# Mutations in a minibinder against a YD repeat-containing protein

The target was a YD repeat-containing protein from *Geodermatophilus*.

Target sequence: MWPASPPGPVRAGAHHDHRHGHPRAGDARAAALRTLDRRVGTRAVSDPGGLGGEVRYEWMAGGCWLVQHVDLRHGDEHDRGAECTGWDESSGELRSHSFGSRGELLEYTYRIEGDLLTTWFGGTDSPARFEGRSSADGTVNEGAWQWPGGGCASTMTRC

Starting binder sequence: MKNLTFQEKKEKLKELGKKIREKNKKLGTSYLTEEDFTKIFEIIGPASYGHAHLYFRILLEYLE

A model of the two together, with the target as the first chain:
Amino acid sequence: MWPASPPGPVRAGAHHDHRHGHPRAGDARAAALRTLDRRVGTRAVSDPGGLGGEVRYEWMAGGCWLVQHVDLRHGDEHDRGAECTGWDESSGELRSHSFGSRGELLEYTYRIEGDLLTTWFGGTDSPARFEGRSSADGTVNEGAWQWPGGGCASTMTRC
Amino acid sequence: MKNLTFQEKKEKLKELGKKIREKNKKLGTSYLTEEDFTKIFEIIGPASYGHAHLYFRILLEYLE
């Protein structure tokens, strides 16, 4: 989930260790996990469609999982839960596991490159993905979900 | 498609989730197909990241 609010607060001192030494398989993991650091903190969320609420990101002990605590509302729906994002060795990407308060399970795959976020519903071979970018000051996140149209992707319009 | 109200989207996603669950039960599968995603996004329409996540959660409540 991508918050609409400014980047999280500067965390005093420490987060998971980015000082993995030598060029090896761990370097890609460490780099990917570092892309999550700027999310740490609590953010208000809103969008033009009427979604509102808060998300809070914190590293789990050990620095391997970024935990997002979700408390979002729209109308009579109240979306509560937690999402854990970490390195997925088999795909070489960040992968999340979202646990809804009613037992719902949802997985995403993330790729973060500067301000650019790519999120797949499931794995990178998924037909559904989000592509978005944070504004220069970090207060607005804009993007769109993409999916195949009736029978093929060429018939779907990008919104 | 026509702009649906939030409540209309919820009801359509509930119905779709139940249909996918029955299809998956009959076929012995547990995944969403390209056709399923097309139907989901036809209901949801343009949505922010967080809004789409809310709608996915609504669908999954009735899918599982």

All structures and binding outcomes described here were computed predictions, not measurements.

## 1. Binder position 10

The first candidate carried tyrosine in place of Lys10, which formed salt bridges from helix 1 to target Asp76 and Glu77. Relative to the starting design, the mutation seemed to leave predicted complex formation unaffected, and it was not kept. Tyrosine only grazed Glu77, suggesting that these bridges contributed little.

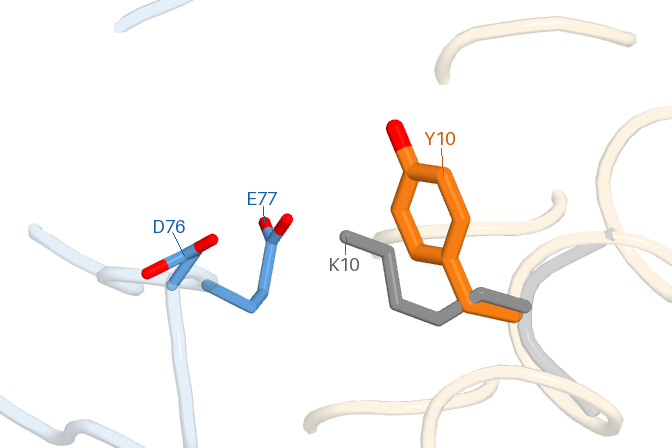
Tyrosine (orange) in place of Lys10 (gray), with target Asp76 and Glu77 (blue). Only one of the repeated predictions is pictured each time, with dashes for its possible hydrogen bonds; the text counts only contacts that most of the models share.

## 2. Binder position 54

Valine was tried in place of Leu54, a helix 3 residue resting against target Asp79. Predicted affinity held steady, and the starting design remained the current lead. The shorter side chain merely brushed Asp79 and its neighbours, so close packing here appeared dispensable.

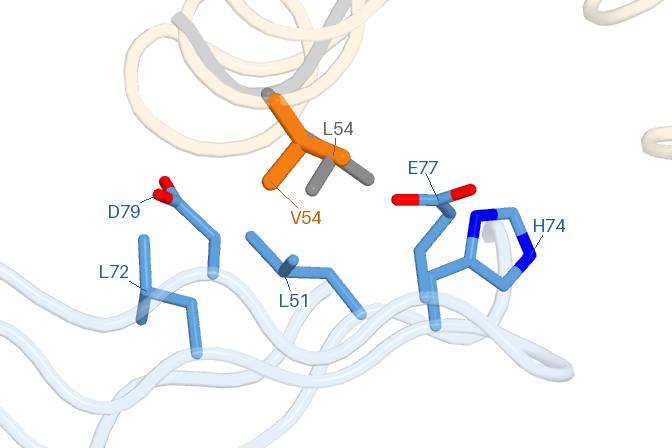
Valine in place of Leu54, with target Leu51, Leu72, Glu77 and Asp79.

## 3. Binder position 56

This candidate had proline in place of Phe56, which lay against target Leu106, Tyr108, Phe121 and Trp145. Binding was expected to decrease sharply relative to the current lead, and phenylalanine stayed. No reliable bound arrangement emerged. Proline both removed an aromatic ring and probably distorted helix 3, and either effect could have been responsible.

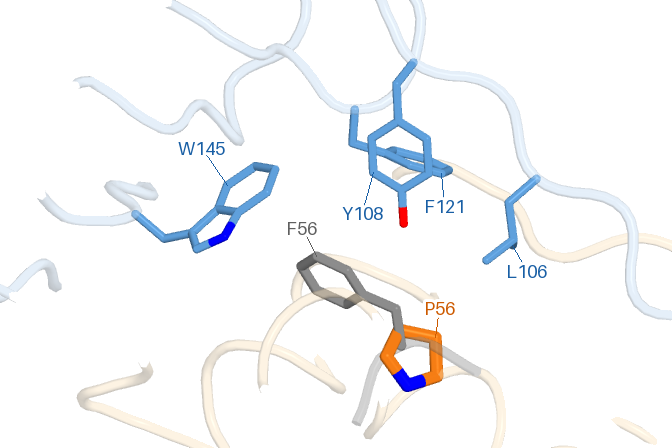
Proline in place of Phe56, with target Leu106, Tyr108, Phe121 and Trp145.

## 4. Binder position 49

Alanine was put in place of Tyr49, which began helix 3, touched target Met1, Trp2, Thr119, Phe130 and Trp145, and hydrogen-bonded to Tyr110. Versus the current lead, this was predicted to be an equally good binder, and it was not adopted. Alanine retained only the Phe130 contact, implying that the ring added little despite its reach.

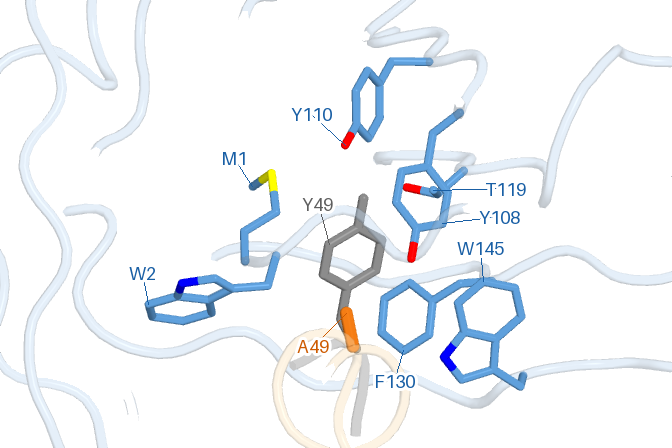
Alanine in place of Tyr49, with target Tyr110, Thr119, Phe130 and Trp145.

## 5. Binder position 49

Glycine in place of Tyr49 removed the side chain from that same largely aromatic patch altogether. The prediction was for flat binding, and the lead stood. Glycine scarcely reached target Phe130 and Trp145, again suggesting that bulk was optional here.

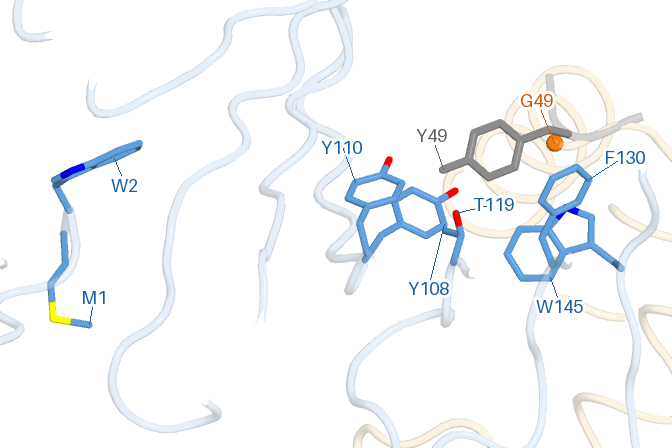
Glycine in place of Tyr49, with target Tyr110, Thr119, Phe130 and Trp145.

## 6. Binder position 54

Isoleucine in place of Leu54 altered the branching beside target Asp79. Relative to the current lead, modelled complex formation seemed unchanged, so leucine remained. Isoleucine met target Leu51 as well as Asp79, but the position appeared indifferent among the aliphatic residues tried.

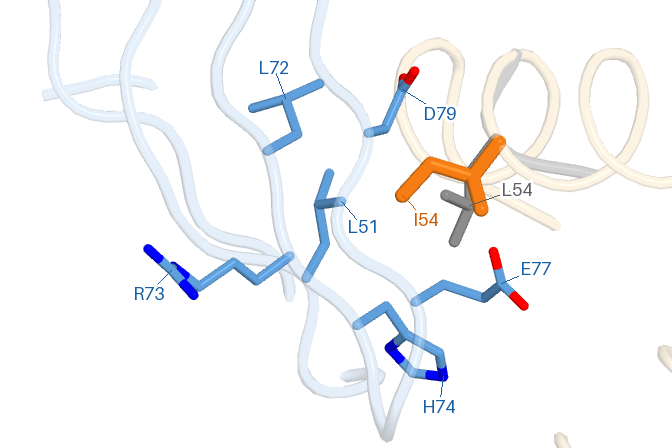
Isoleucine in place of Leu54, with target Leu51 and Asp79.

## 7. Binder positions 6 and 51

This candidate combined glutamate in place of Phe6 with tyrosine in place of His51. Phe6, in helix 1, leaned on target His74 and Glu77; His51, in helix 3, hydrogen-bonded to target Asp47 and His74 and touched target Gly49 and Leu51. Predicted affinity declined steeply, and both mutations were discarded.

The binder could not be placed with confidence. Glutamate may have been repelled by the acidic surface, or tyrosine may have been too large for the histidine site, but the effects could not be separated.

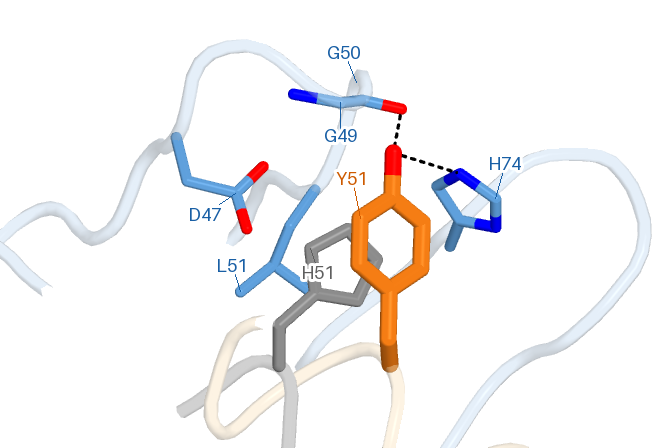
Tyrosine in place of His51, with target Asp47, Gly49, Leu51 and His74.

## 8. Binder positions 53 and 64

Arginine was introduced in place of both His53 and Glu64. His53, in helix 3, touched and hydrogen-bonded to target Tyr108, while the terminal Glu64 only skimmed target Gly103, Glu104 and Leu105. Binding was expected to increase, and this candidate became the current lead.

Arg53 formed a salt bridge with target Glu83, hydrogen-bonded to Tyr110 and lay against Tyr108 and Trp145. Arg64 hydrogen-bonded to the backbone of target Gly103 and rested on Glu104. Long cationic side chains plausibly suited these acidic surroundings, although neither mutation could be credited alone.

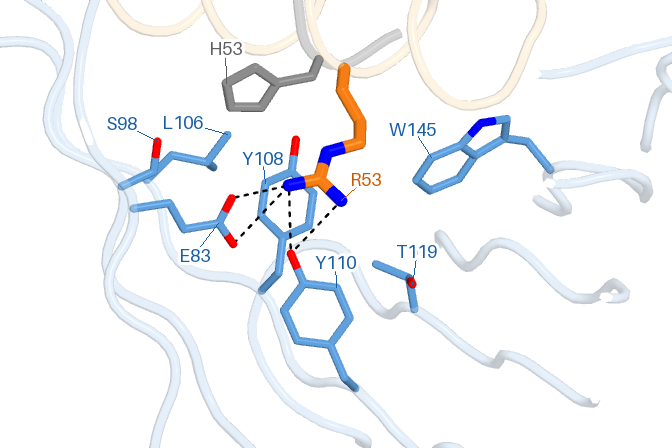
Arginine in place of His53, with target Glu83, Tyr108, Tyr110 and Trp145.

## 9. Binder position 32

Methionine was tried in place of Leu32, a loop residue touching target Phe121. Versus the current lead, this was predicted to be the weaker binder, and it was set aside. Methionine made no lasting target contact, perhaps because its flexible chain settled less readily on the ring than branched leucine did.

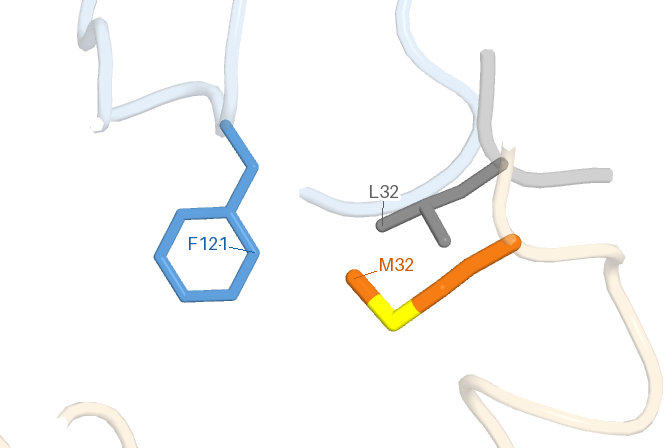
Methionine in place of Leu32, with target Phe121.

## 10. Binder position 61

Arginine was put in place of Glu61 in helix 3, which paired with target Arg102 but sat near the like charges of Glu77 and Glu104. Predicted binding was up substantially, making this the current lead. Arg61 formed salt bridges with both acidic target residues. Turning those repulsions into attractions apparently outweighed its own proximity to the positive Arg102.

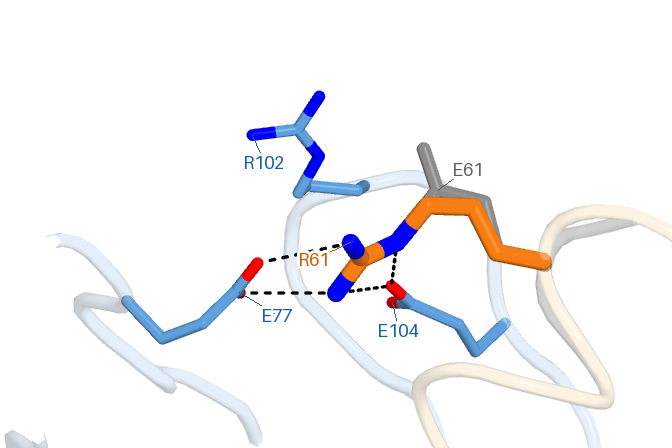
Arginine in place of Glu61, with target Glu77, Arg102 and Glu104.

## 11. Binder position 52

The next candidate had arginine in place of Ala52, a helix 3 residue tucked against target Trp145. Relative to the current lead, this seemed to strongly disfavor modelled complex formation, and alanine was retained. Arginine still met Trp145 and hydrogen-bonded to target Tyr108, but binder Leu32 left target Phe121 and binder Phe41 left target Ala128. Its bulk probably disturbed the surrounding fit.

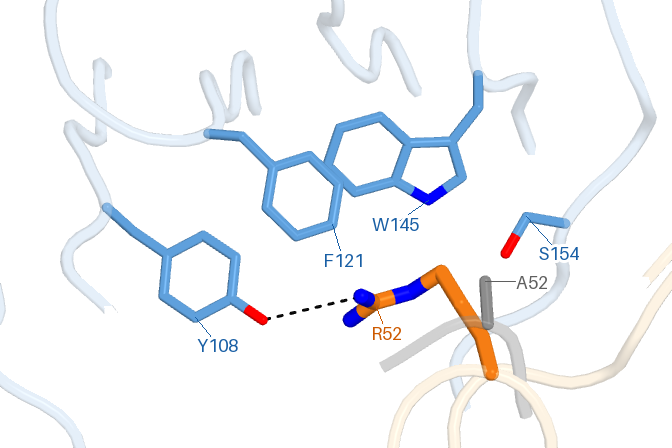
Arginine in place of Ala52, with target Tyr108, Phe121 and Trp145.

## 12. Binder position 58

Lysine was tried in place of Ile58, which contacted target Glu77 from helix 3. Computed affinity declined, and the mutation was dropped. Lysine gained salt bridges to target Glu77 and Asp79, yet binder His51 lost its hydrogen bond to target His74, and binder Leu32 and Phe56 parted from target Phe121 and Tyr108, respectively. The charge pairing may have come at the expense of fit elsewhere.

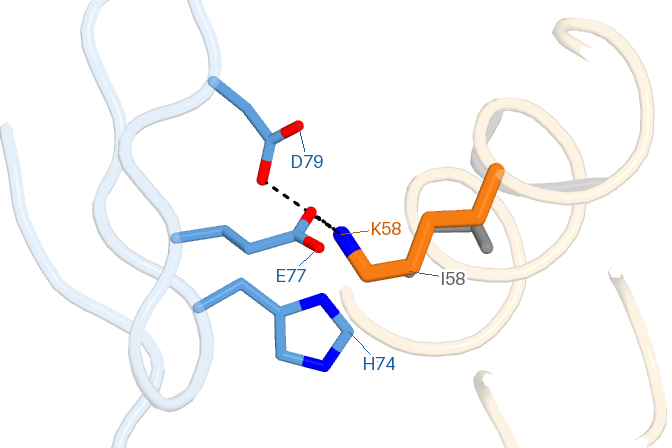
Lysine in place of Ile58, with target His74, Glu77 and Asp79.

## 13. Binder position 37

Tyrosine in place of Phe37 added a hydroxyl to a helix 2 ring seated on target Phe121, Pro127 and Ala128. Binding was expected to decrease relative to the current lead, which was retained. Tyrosine hydrogen-bonded to the Phe121 backbone but no longer packed against that residue, and binder Phe56 lost target Tyr108 and Trp145. Accommodating the hydroxyl possibly shifted the hydrophobic cluster.

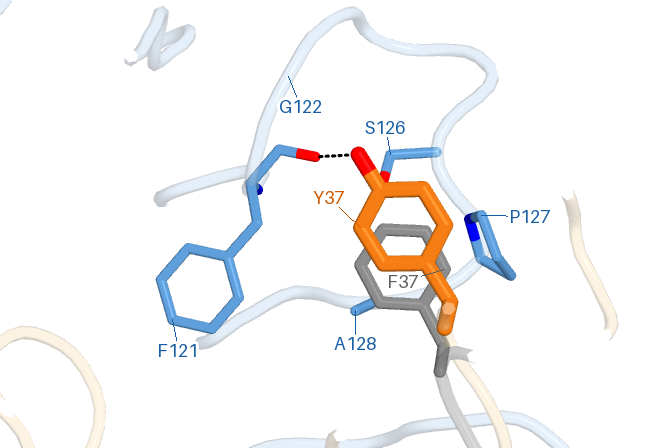
Tyrosine in place of Phe37, with target Phe121, Pro127 and Ala128.

## 14. Binder position 6

Serine was put in place of Phe6, whose ring lay on target His74 and Glu77. Versus the current lead, this was predicted to be the weaker binder, and it was not kept. Serine hardly reached His74, and neighbouring binder Gln7 lost its hydrogen bond to target Asp76. The ring therefore probably helped to seat helix 1.

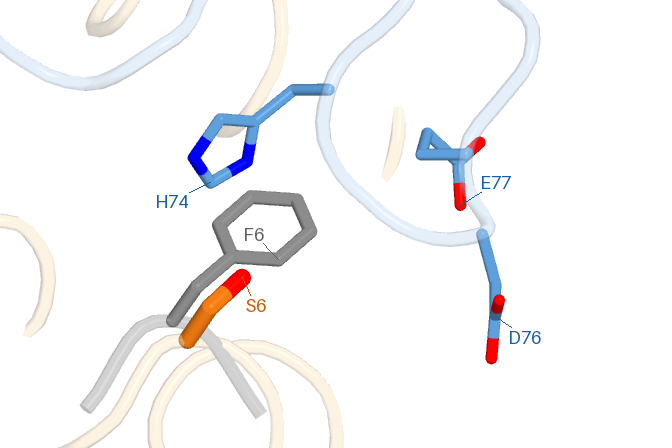
Serine in place of Phe6, with target His74, Asp76 and Glu77.

## 15. Binder position 50

This candidate carried arginine in place of Gly50, a helix 3 residue in only glancing contact with target Trp2 and Leu51. Predicted binding was up, and it became the current lead. Arginine extended across target Val45 and Val55 and hydrogen-bonded to target Tyr57 and Gln68. It likely filled vacant space, matching its aliphatic stem to the valines and its tip to polar partners.

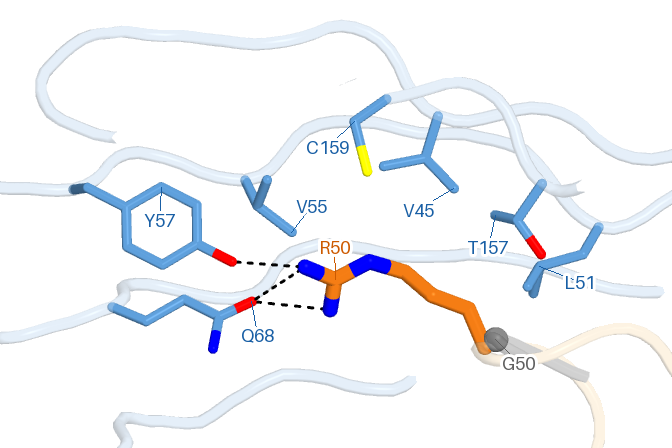
Arginine in place of Gly50, with target Val45, Val55, Tyr57 and Gln68.

## 16. Binder position 60

Alanine was tried in place of Leu60, which met target Leu106 and Phe121 late in helix 3. Relative to the current lead, this seemed to favor predicted complex formation, and the mutation was kept. Alanine sat against target Glu104 and Leu106. A smaller residue may have eased crowding, though the contacts did not clearly explain the gain.

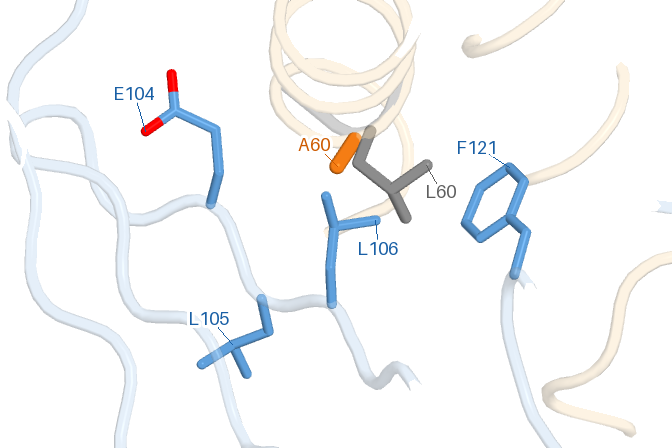
Alanine in place of Leu60, with target Glu104, Leu106 and Phe121.

## The final design and the target's preferences

Candidate 16 was the best overall, combining Arg50, Arg53, Ala60, Arg61 and Arg64. It was predicted to bind far better than the starting design, with a confidently modelled interface.

Final binder sequence: MKNLTFQEKKEKLKELGKKIREKNKKLGTSYLTEEDFTKIFEIIGPASYRHARLYFRILARYLR

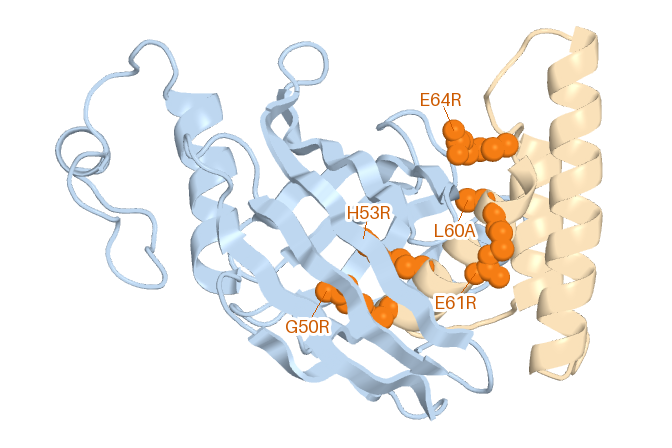
The final complex, with the target pale blue, the binder pale orange and the mutated side chains as orange spheres.

The predictions favored a hydrophobic centre, with binder Leu32, Phe37, Ala52 and Phe56 covering the target surface around Tyr108, Phe121 and Trp145. Beside it, they favored an aromatic ring at binder position 6 and isoleucine over lysine at 58. Binder Phe41 and His51 also remained in contact, but neither was tested alone.

Arginine was favored where it could reach acidic or polar partners: at binder position 61 near target Glu77 and Glu104, at 50 near target Tyr57 and Gln68, and at 53 and 64 as a pair. Alanine was preferred to leucine at 60, while positions 10, 49 and 54 tolerated the replacements tried.

The predictions argued against proline at binder position 56, a bulky charged residue at 52, methionine at 32 and a hydroxyl on the ring at 37. New hydrogen bonds or salt bridges were not enough when packing in the hydrophobic centre was lost alongside them.